Q: The target is the aspartate carbamoyltransferase regulatory chain from Neisseria meningitidis serogroup B: METPKLSVEAIEKGTVIDHIPAGRGLTILRQFKLLHYGNAVTVGFNLPSKTQGSKDIIKIKGVCLDDKAADRLALFAPEAVVNTIDNFKVVQKRHLNLPDEIAEVFRCPNTNCAGHGEPVKSRFYVKKHNGQTRLKCHYCEKTYSRDSVAEA

The starting nanobody, numbered sequentially along its chain, is: DVQLVESGGGLVQAGGSLRVSCAASGRTSSIELMGWFRQAPGKEREFVAAITVKWYFKYYADSVKGRFTISRDSAKNTVYLQMNSLKPEDTAVYYCAAVGKRASPHHSRPSSYQYWGQGTQVTVSS

Predicted structure:
Amino acid sequence: METPKLSVEAIEKGTVIDHIPAGRGLTILRQFKLLHYGNAVTVGFNLPSKTQGSKDIIKIKGVCLDDKAADRLALFAPEAVVNTIDNFKVVQKRHLNLPDEIAEVFRCPNTNCAGHGEPVKSRFYVKKHNGQTRLKCHYCEKTYSRDSVAEA
Amino acid sequence: DVQLVESGGGLVQAGGSLRVSCAASGRTSSIELMGWFRQAPGKEREFVAAITVKWYFKYYADSVKGRFTISRDSAKNTVYLQMNSLKPEDTAVYYCAAVGKRASPHHSRPSSYQYWGQGTQVTVSS
């Protein structure tokens, strides 16, 4: 009997981030420091996808994501789907949604803002404006495009 | 300049539950990962669980998966370990630990952690 061929190696337990837009997988690896703490990670680039044409996929052995982690991921890849794997099977599938607000991830670009530096933890409200994601700083109340705000 | 203080340890019967807490204070902005280790008498310190501070990614030792849950309250700079379905072999001193910026940390390696609490005793009776 011929053994089925998988696009990437299966994992026994962990998390699979699927349906990442092709080319975005490396960005996610870097932003979330997924290779930094010694866990095994398997990555597929430019894989076939019936819904997107092509996609990236990240498989993370031994890592669990909760709602707070999913919120953070949604800010970088809202199209992605997070699968929880146990015993080589998907036991939970989570579609991502943009959160209403996010803390600690971004630094306010306004150097005169309390939210720019420490010890104050950053806090942004996530809004859509004309189809684009905008971040409103809790402290200075200024609104920025998502792309203009650096990681804290 | 970072202080970690554990609390919540105690005596519990097998099958029971217990939550331990670790409050971080001082220059906490440099902390990237917080975790729990444990050490039973006569044994080496072993990894239990860890959570990344900014991204909330969680790591567990195989021996505690499904029974223990790590979580973080950012407002209080506090990390919790909820321990359910406790067994006598879970008896140990539980240490909170934290990783600041490092070149090559590993979530389960004690030598990667620069800051340590004093420990809290958890005893599970049969």

A: All structures and binding effects here are predicted by computation rather than measured in a laboratory.

Q: Does the Y56A/Y59V/H106V mutant retain less affinity than the starting design, our reference?

A: Yes, it is predicted to retain far less. In the reference, binder Tyr56 lies against the target's helical Lys68, Ala69 and Arg72, Tyr59 against target Asn39 and Val63, and His106 against target Gly38. Removing three rings probably costs considerable packing, but the mutant cannot be placed reliably, so its contacts are unknown.

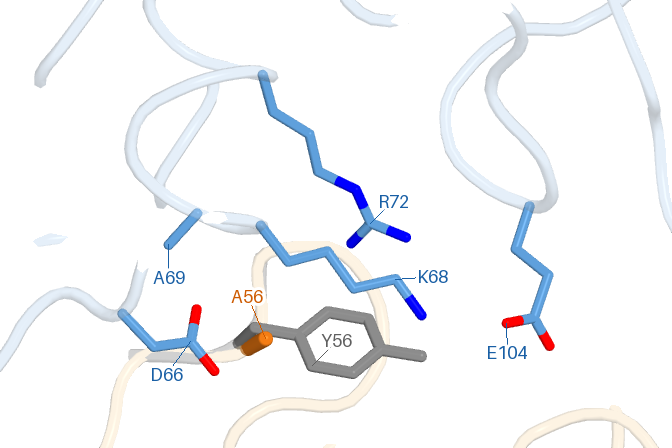
Y56A is shown near target Lys68, Ala69 and Arg72, with the old side chain gray, the new one orange and target residues blue. These views use one predicted model apiece and draw its polar contacts as dashes; the text goes by what most predictions agree on, which may be fewer bonds.

Q: Does binding rise after K54L/K58T/H106P?

A: No, predicted binding falls. Binder position 54 exchanges contacts with target Val105 and Ala152 for packing against Glu104. Position 58 trades a salt bridge to target Asp66 for another hydrogen bond to Cys64, and the new proline only grazes target Tyr37 and Gly38. No single edit can be blamed.

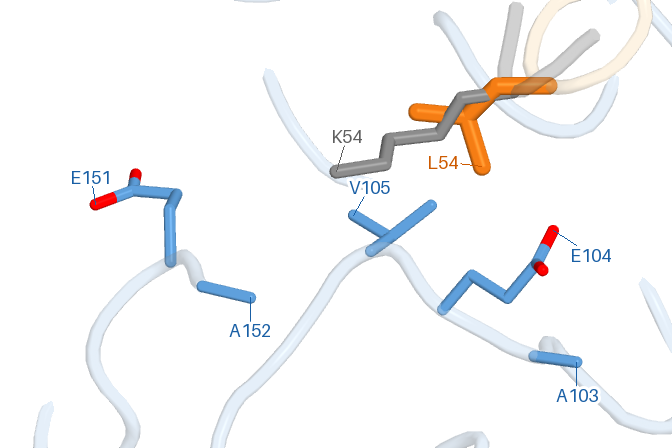
K54L is shown with target Glu104, Val105 and Ala152.

Q: Does K58S leave affinity intact?

A: Predicted affinity actually increases, and this mutant becomes the reference. Serine keeps the backbone pairing with target Cys64 and adds a hydrogen bond to that residue's backbone, giving up lysine's packing and its salt bridge to target Asp66. A short hydroxyl side chain seems to suit this spot. Threonine makes the same bonds, but its companion edits obscure its effect.

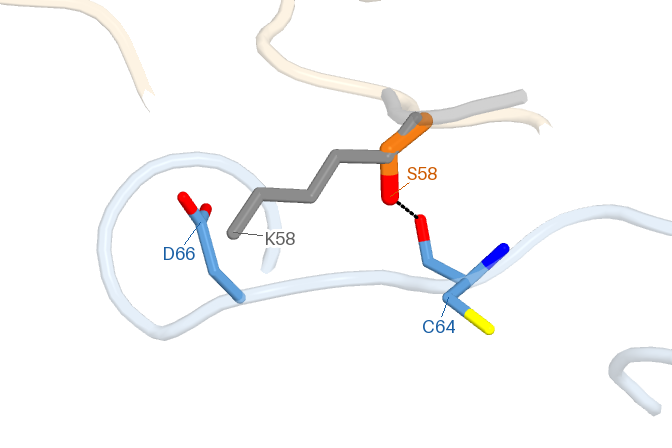
K58S is shown with target Cys64 and Asp66.

Q: Briefly, what does E32F/Y59E do to binding?

A: It greatly impairs predicted binding. In the reference, Glu32 in the binder's CDR1 loop forms a salt bridge with target Lys33 and a hydrogen bond with Tyr37, while binder Tyr59 rests on target Tyr37, Asn39 and Val63. Removing one charge and introducing another at a packing site could both hurt, but no dependable bound arrangement emerges to check this.

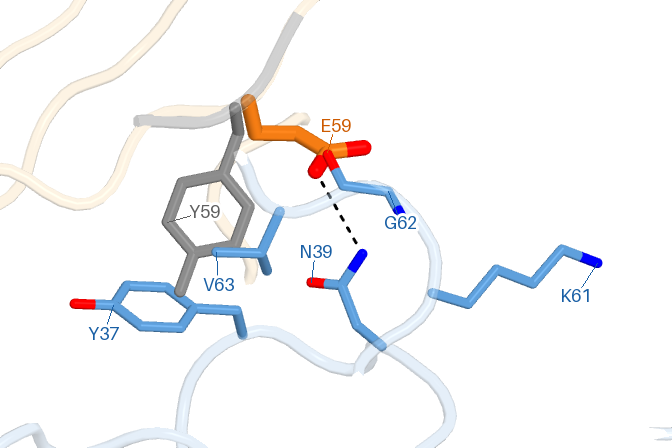
Y59E is shown with target Tyr37, Asn39 and Val63.

Q: In the model, does E32D tighten or loosen the complex?

A: Neither; the modelled complex is about as tight, so the reference stays. Aspartate is one carbon shorter, yet keeps the salt bridge to target Lys33 and the hydrogen bond to Tyr37, adding some packing against that tyrosine. Either acid appears to serve.

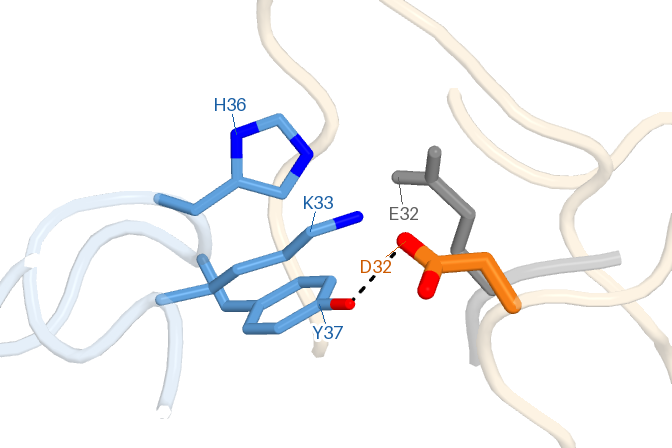
E32D is shown with target Lys33, His36 and Tyr37.

Q: Does the P105V mutant retain less affinity than the reference?

A: No, it is predicted to retain about the same, and it is not kept. At this position in the binder's CDR3 loop, valine covers target His36 and Tyr37 as proline does, consistent with both being small and nonpolar. Binder Glu32 loses its hydrogen bond to target Tyr37 without evident net cost.

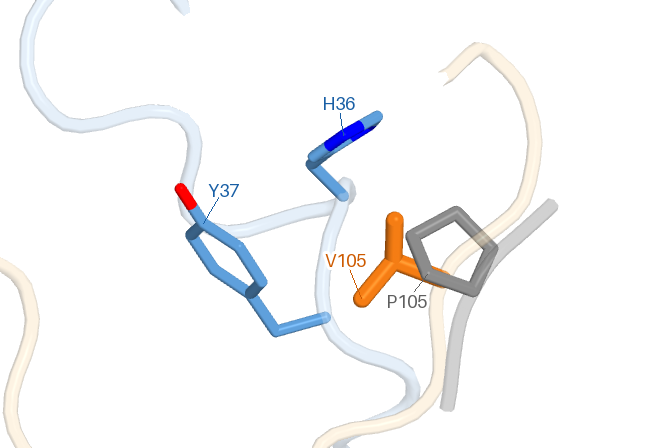
P105V is shown with target His36 and Tyr37.

Q: Does binding rise after Y56E?

A: No, computed binding falls. Glutamate forms salt bridges with target Lys68 and Arg72, but tyrosine's packing across those residues and Ala69 disappears. The binder's own Arg72 also loses a backbone hydrogen bond with target Lys68. This helix apparently favors a broad ring over a complementary charge, perhaps because water competes with exposed salt bridges.

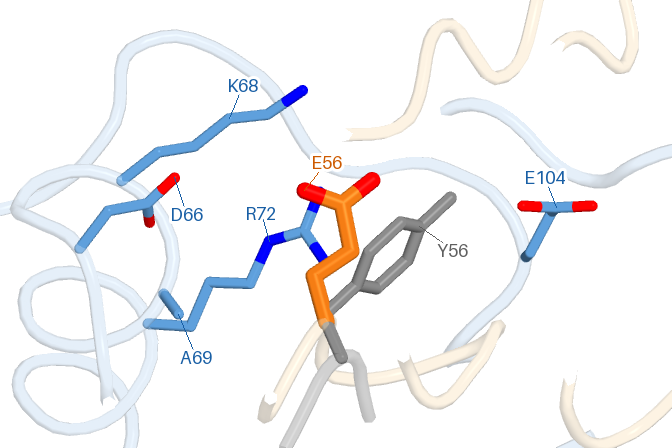
Y56E is shown with target Lys68, Ala69 and Arg72.

Q: Does E32D/S104P/P105V leave affinity intact?

A: Yes, predicted affinity is essentially intact, and the reference stands. Binder Asp32 keeps the bonds to target Lys33 and Tyr37. Pro104 brushes target His36, where serine has no lasting contact, and binder Val105 pairs its backbone with that of His36 while resting on target Tyr37. These additions bring no clear gain.

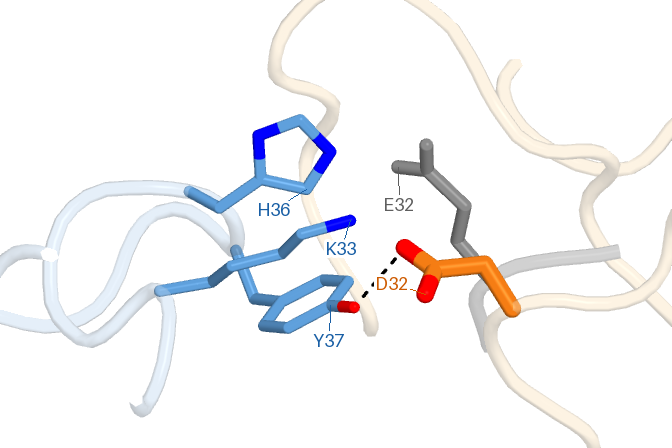
The E32D edit of this mutant is shown with target Lys33 and Tyr37.

Q: Briefly, how does K54A/W55F affect binding?

A: It impairs binding in the model. Trp55, in the binder's CDR2 loop, sits among target Gln31, Phe32, Arg72, Phe76 and Val105 and hydrogen-bonds to the Gln31 backbone. Phenylalanine, smaller and lacking a ring NH, loses that bond and the Phe76 contact. Binder Ala54 keeps a backbone bond to target Arg72 but drops lysine's links to Glu151 and Ala152, so either edit could contribute.

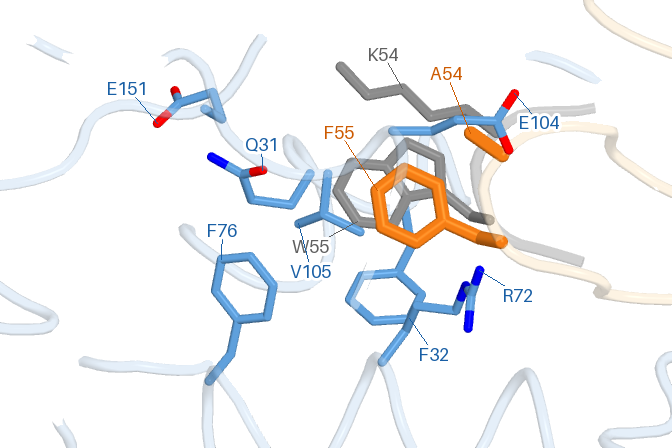
K54A/W55F is shown with target Gln31, Phe32, Arg72, Phe76 and Glu151.

Q: Does E32D/S58T/H107R tighten or loosen the modelled complex?

A: It is predicted to loosen it. Binder Arg107 still bonds to the backbone of target Tyr37, but loses histidine's backbone-to-backbone pairing there and its contact with Asn39. Asp32 holds only the salt bridge to target Lys33, while Thr58 bonds as serine does. Since E32D alone is neutral, H107R is a plausible cause, though it is not isolated.

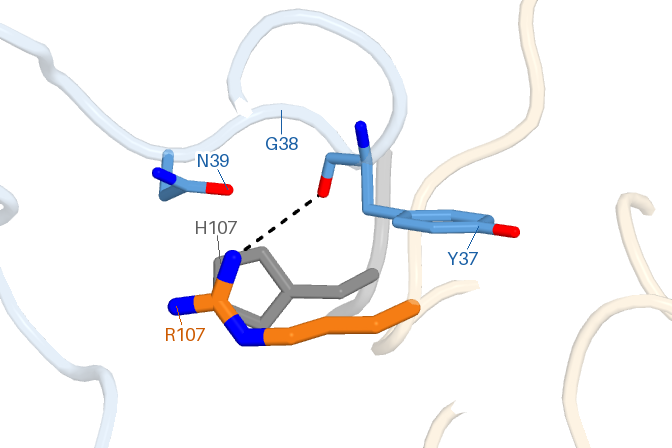
H107R is shown with target Tyr37, Gly38 and Asn39.

Q: Does the T52I/S104P/P105V mutant retain less affinity than the reference?

A: No, it is predicted to hold more, and all three edits join K58S in the reference. Binder Ile52 meets target Tyr37 as threonine does, but offers more nonpolar surface. Pro104 now rests against target His36, and binder Val105 gains the backbone bond to it. Those two CDR3 edits are neutral alongside E32D, which hints that isoleucine matters, although the gain may need the combination.

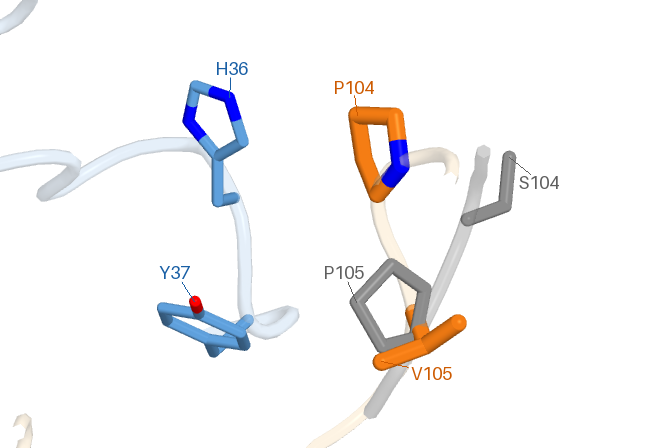
S104P/P105V is shown with target His36 and Tyr37.

Q: Does binding rise after E32D/Y59N?

A: Yes, predicted binding rises, and both edits enter the reference. Binder Asn59 replaces tyrosine's packing against target Asn39 and Val63 with a hydrogen bond to Asn39, a natural pairing of amides. Asp32 restores the salt bridge to target Lys33, whereas Glu32 in the outgoing reference bonds only to Tyr37. Binder Asn77 also gains a hydrogen bond to target Lys121. The earlier neutrality of E32D points toward Y59N, but the background has changed, so both may help.

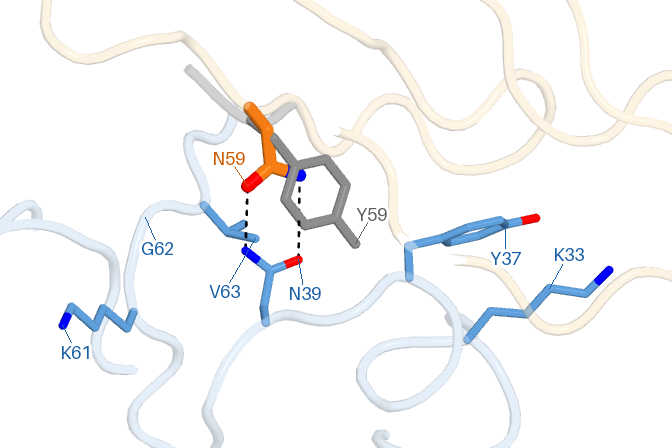
Y59N is shown with target Tyr37, Asn39 and Val63.

Q: Does Y56R leave affinity intact?

A: No, predicted affinity drops. Arginine preserves tyrosine's contacts along the helix and adds a salt bridge to target Asp66, but brings positive charge close to target Arg72. Among other shifts, binder Asp32 loses its salt bridge and binder Arg72 its bond to target Lys68. Repulsion and the missing aromatic ring may outweigh the gains.

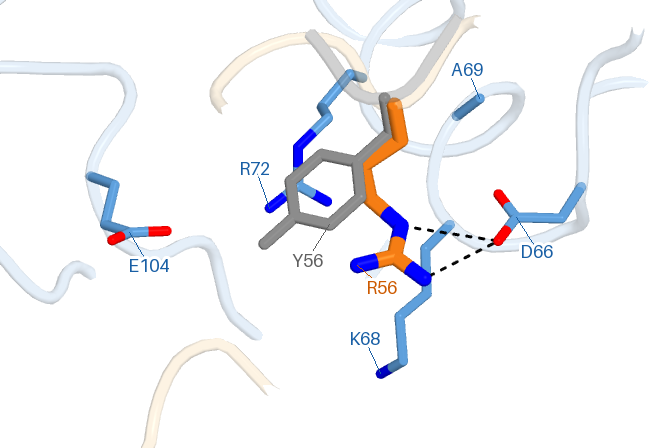
Y56R is shown with target Asp66, Lys68 and Arg72.

Q: Briefly, what does S58A/N59S do to binding?

A: It impairs computed binding. Binder Ala58 keeps the backbone pairing with target Cys64 but has no hydroxyl for the second bond, while Ser59 still reaches target Asn39. New contacts elsewhere, including a salt bridge from binder Lys54 to target Glu151, do not compensate. The lost hydroxyl is a reasonable suspect, though the edits are not separated.

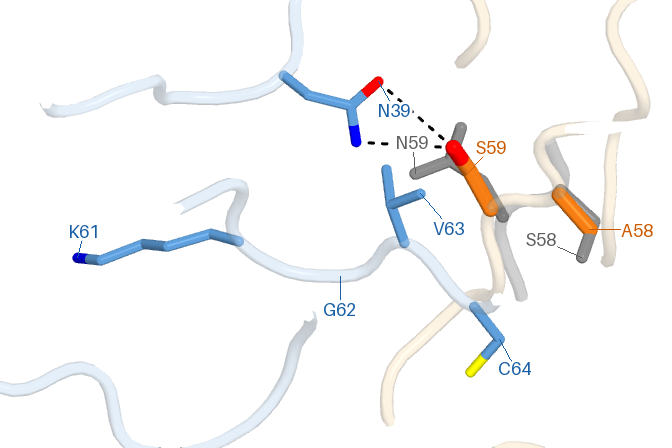
S58A/N59S is shown with target Asn39, Val63 and Cys64.

Q: In the model, does K54I tighten or loosen the complex?

A: Neither; predicted binding is about unchanged, and lysine stays. Isoleucine keeps the backbone bond to target Arg72 and the contact with target Val105, exchanging the hydrogen bond to Ala152 for packing against Glu104. A positive charge seems dispensable here.

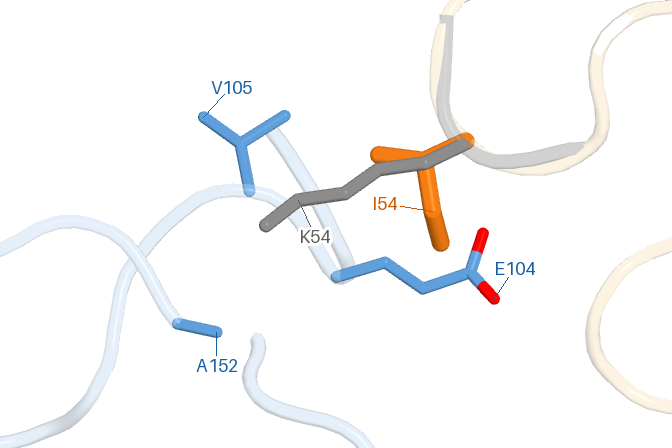
K54I is shown with target Glu104, Val105 and Ala152.

Q: Does the I52Y/W55D/S58M mutant retain less affinity than the reference?

A: Yes, it is expected to retain far less. Binder Asp55 forms a salt bridge with target Arg72, but of tryptophan's extensive packing only the Phe32 contact survives. Met58 swaps serine's extra hydrogen bond for contacts along target Cys64 to Asp66, and Tyr52 adds a bond to target Asn39. Binder Lys54 and Tyr56 both lose their hold on target Arg72. Replacing a large ring with a small acid in a partly hydrophobic site is probably costly, but the other edits may share the blame.

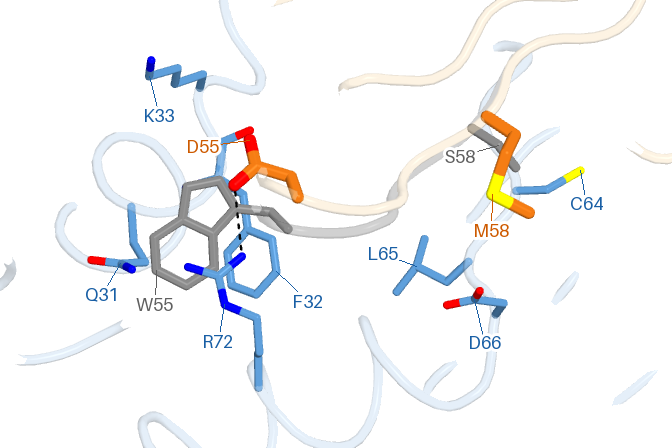
W55D/S58M is shown with target Gln31, Phe32, Cys64, Asp66 and Arg72.

Q: Does binding rise after Y56S/S58G?

A: No, predicted binding falls sharply. Binder Ser56 no longer covers the target helix, and Gly58 loses both hydrogen bonds to target Cys64, leaving only glancing contacts at either position. Binder Trp55 also loses its bond to target Gln31 and its contact with Phe76. Despite a few new contacts elsewhere, less bulk and more flexibility may unseat CDR2.

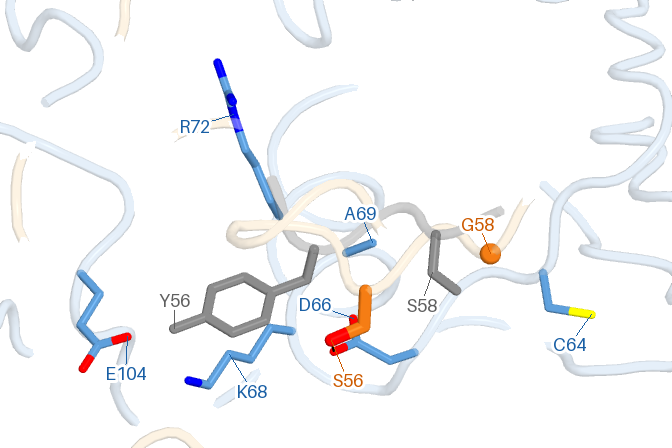
Y56S/S58G is shown with target Cys64, Asp66, Lys68 and Arg72.

Q: Which design comes out best overall?

A: The one carrying E32D/T52I/K58S/Y59N/S104P/P105V, which is predicted to bind far better than the start and has a confidently modelled interface: DVQLVESGGGLVQAGGSLRVSCAASGRTSSIDLMGWFRQAPGKEREFVAAIIVKWYFSNYADSVKGRFTISRDSAKNTVYLQMNSLKPEDTAVYYCAAVGKRAPVHHSRPSSYQYWGQGTQVTVSS

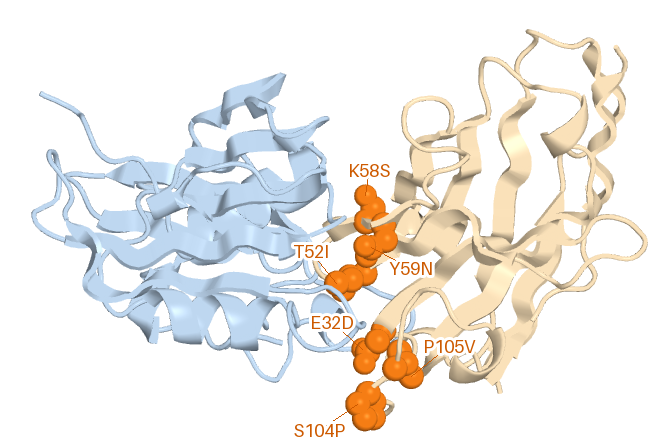
The whole final complex is shown with the target pale blue, the binder pale orange and side chains that differ from the start as orange spheres.

Q: What does this target want from a binder?

A: The predictions favor an aromatic core in CDR2: Trp55 near target Phe32 and Phe76, and Tyr56 across the helix bearing target Lys68 and Arg72. Binder Phe57, never edited, adds hydrophobic contacts with target Phe32, Leu34, Val63, Leu65 and Ala69. Beside this core they favor small polar residues, with Ser58 bonding to the backbone of target Cys64 and Asn59 to target Asn39.

Around target His36 and Tyr37, the favored combination is nonpolar Ile52, Pro104 and Val105 on the binder, with His107 keeping its backbone pairing and an acid at position 32 facing target Lys33. Binder position 54 accepts lysine or isoleucine.

The predictions argue against either charge at binder position 56 and, on the evidence of combined edits, against shrinking the rings at 55 and 56 or removing the hydroxyl at 58. In these models, a new salt bridge is a poor substitute for aromatic packing.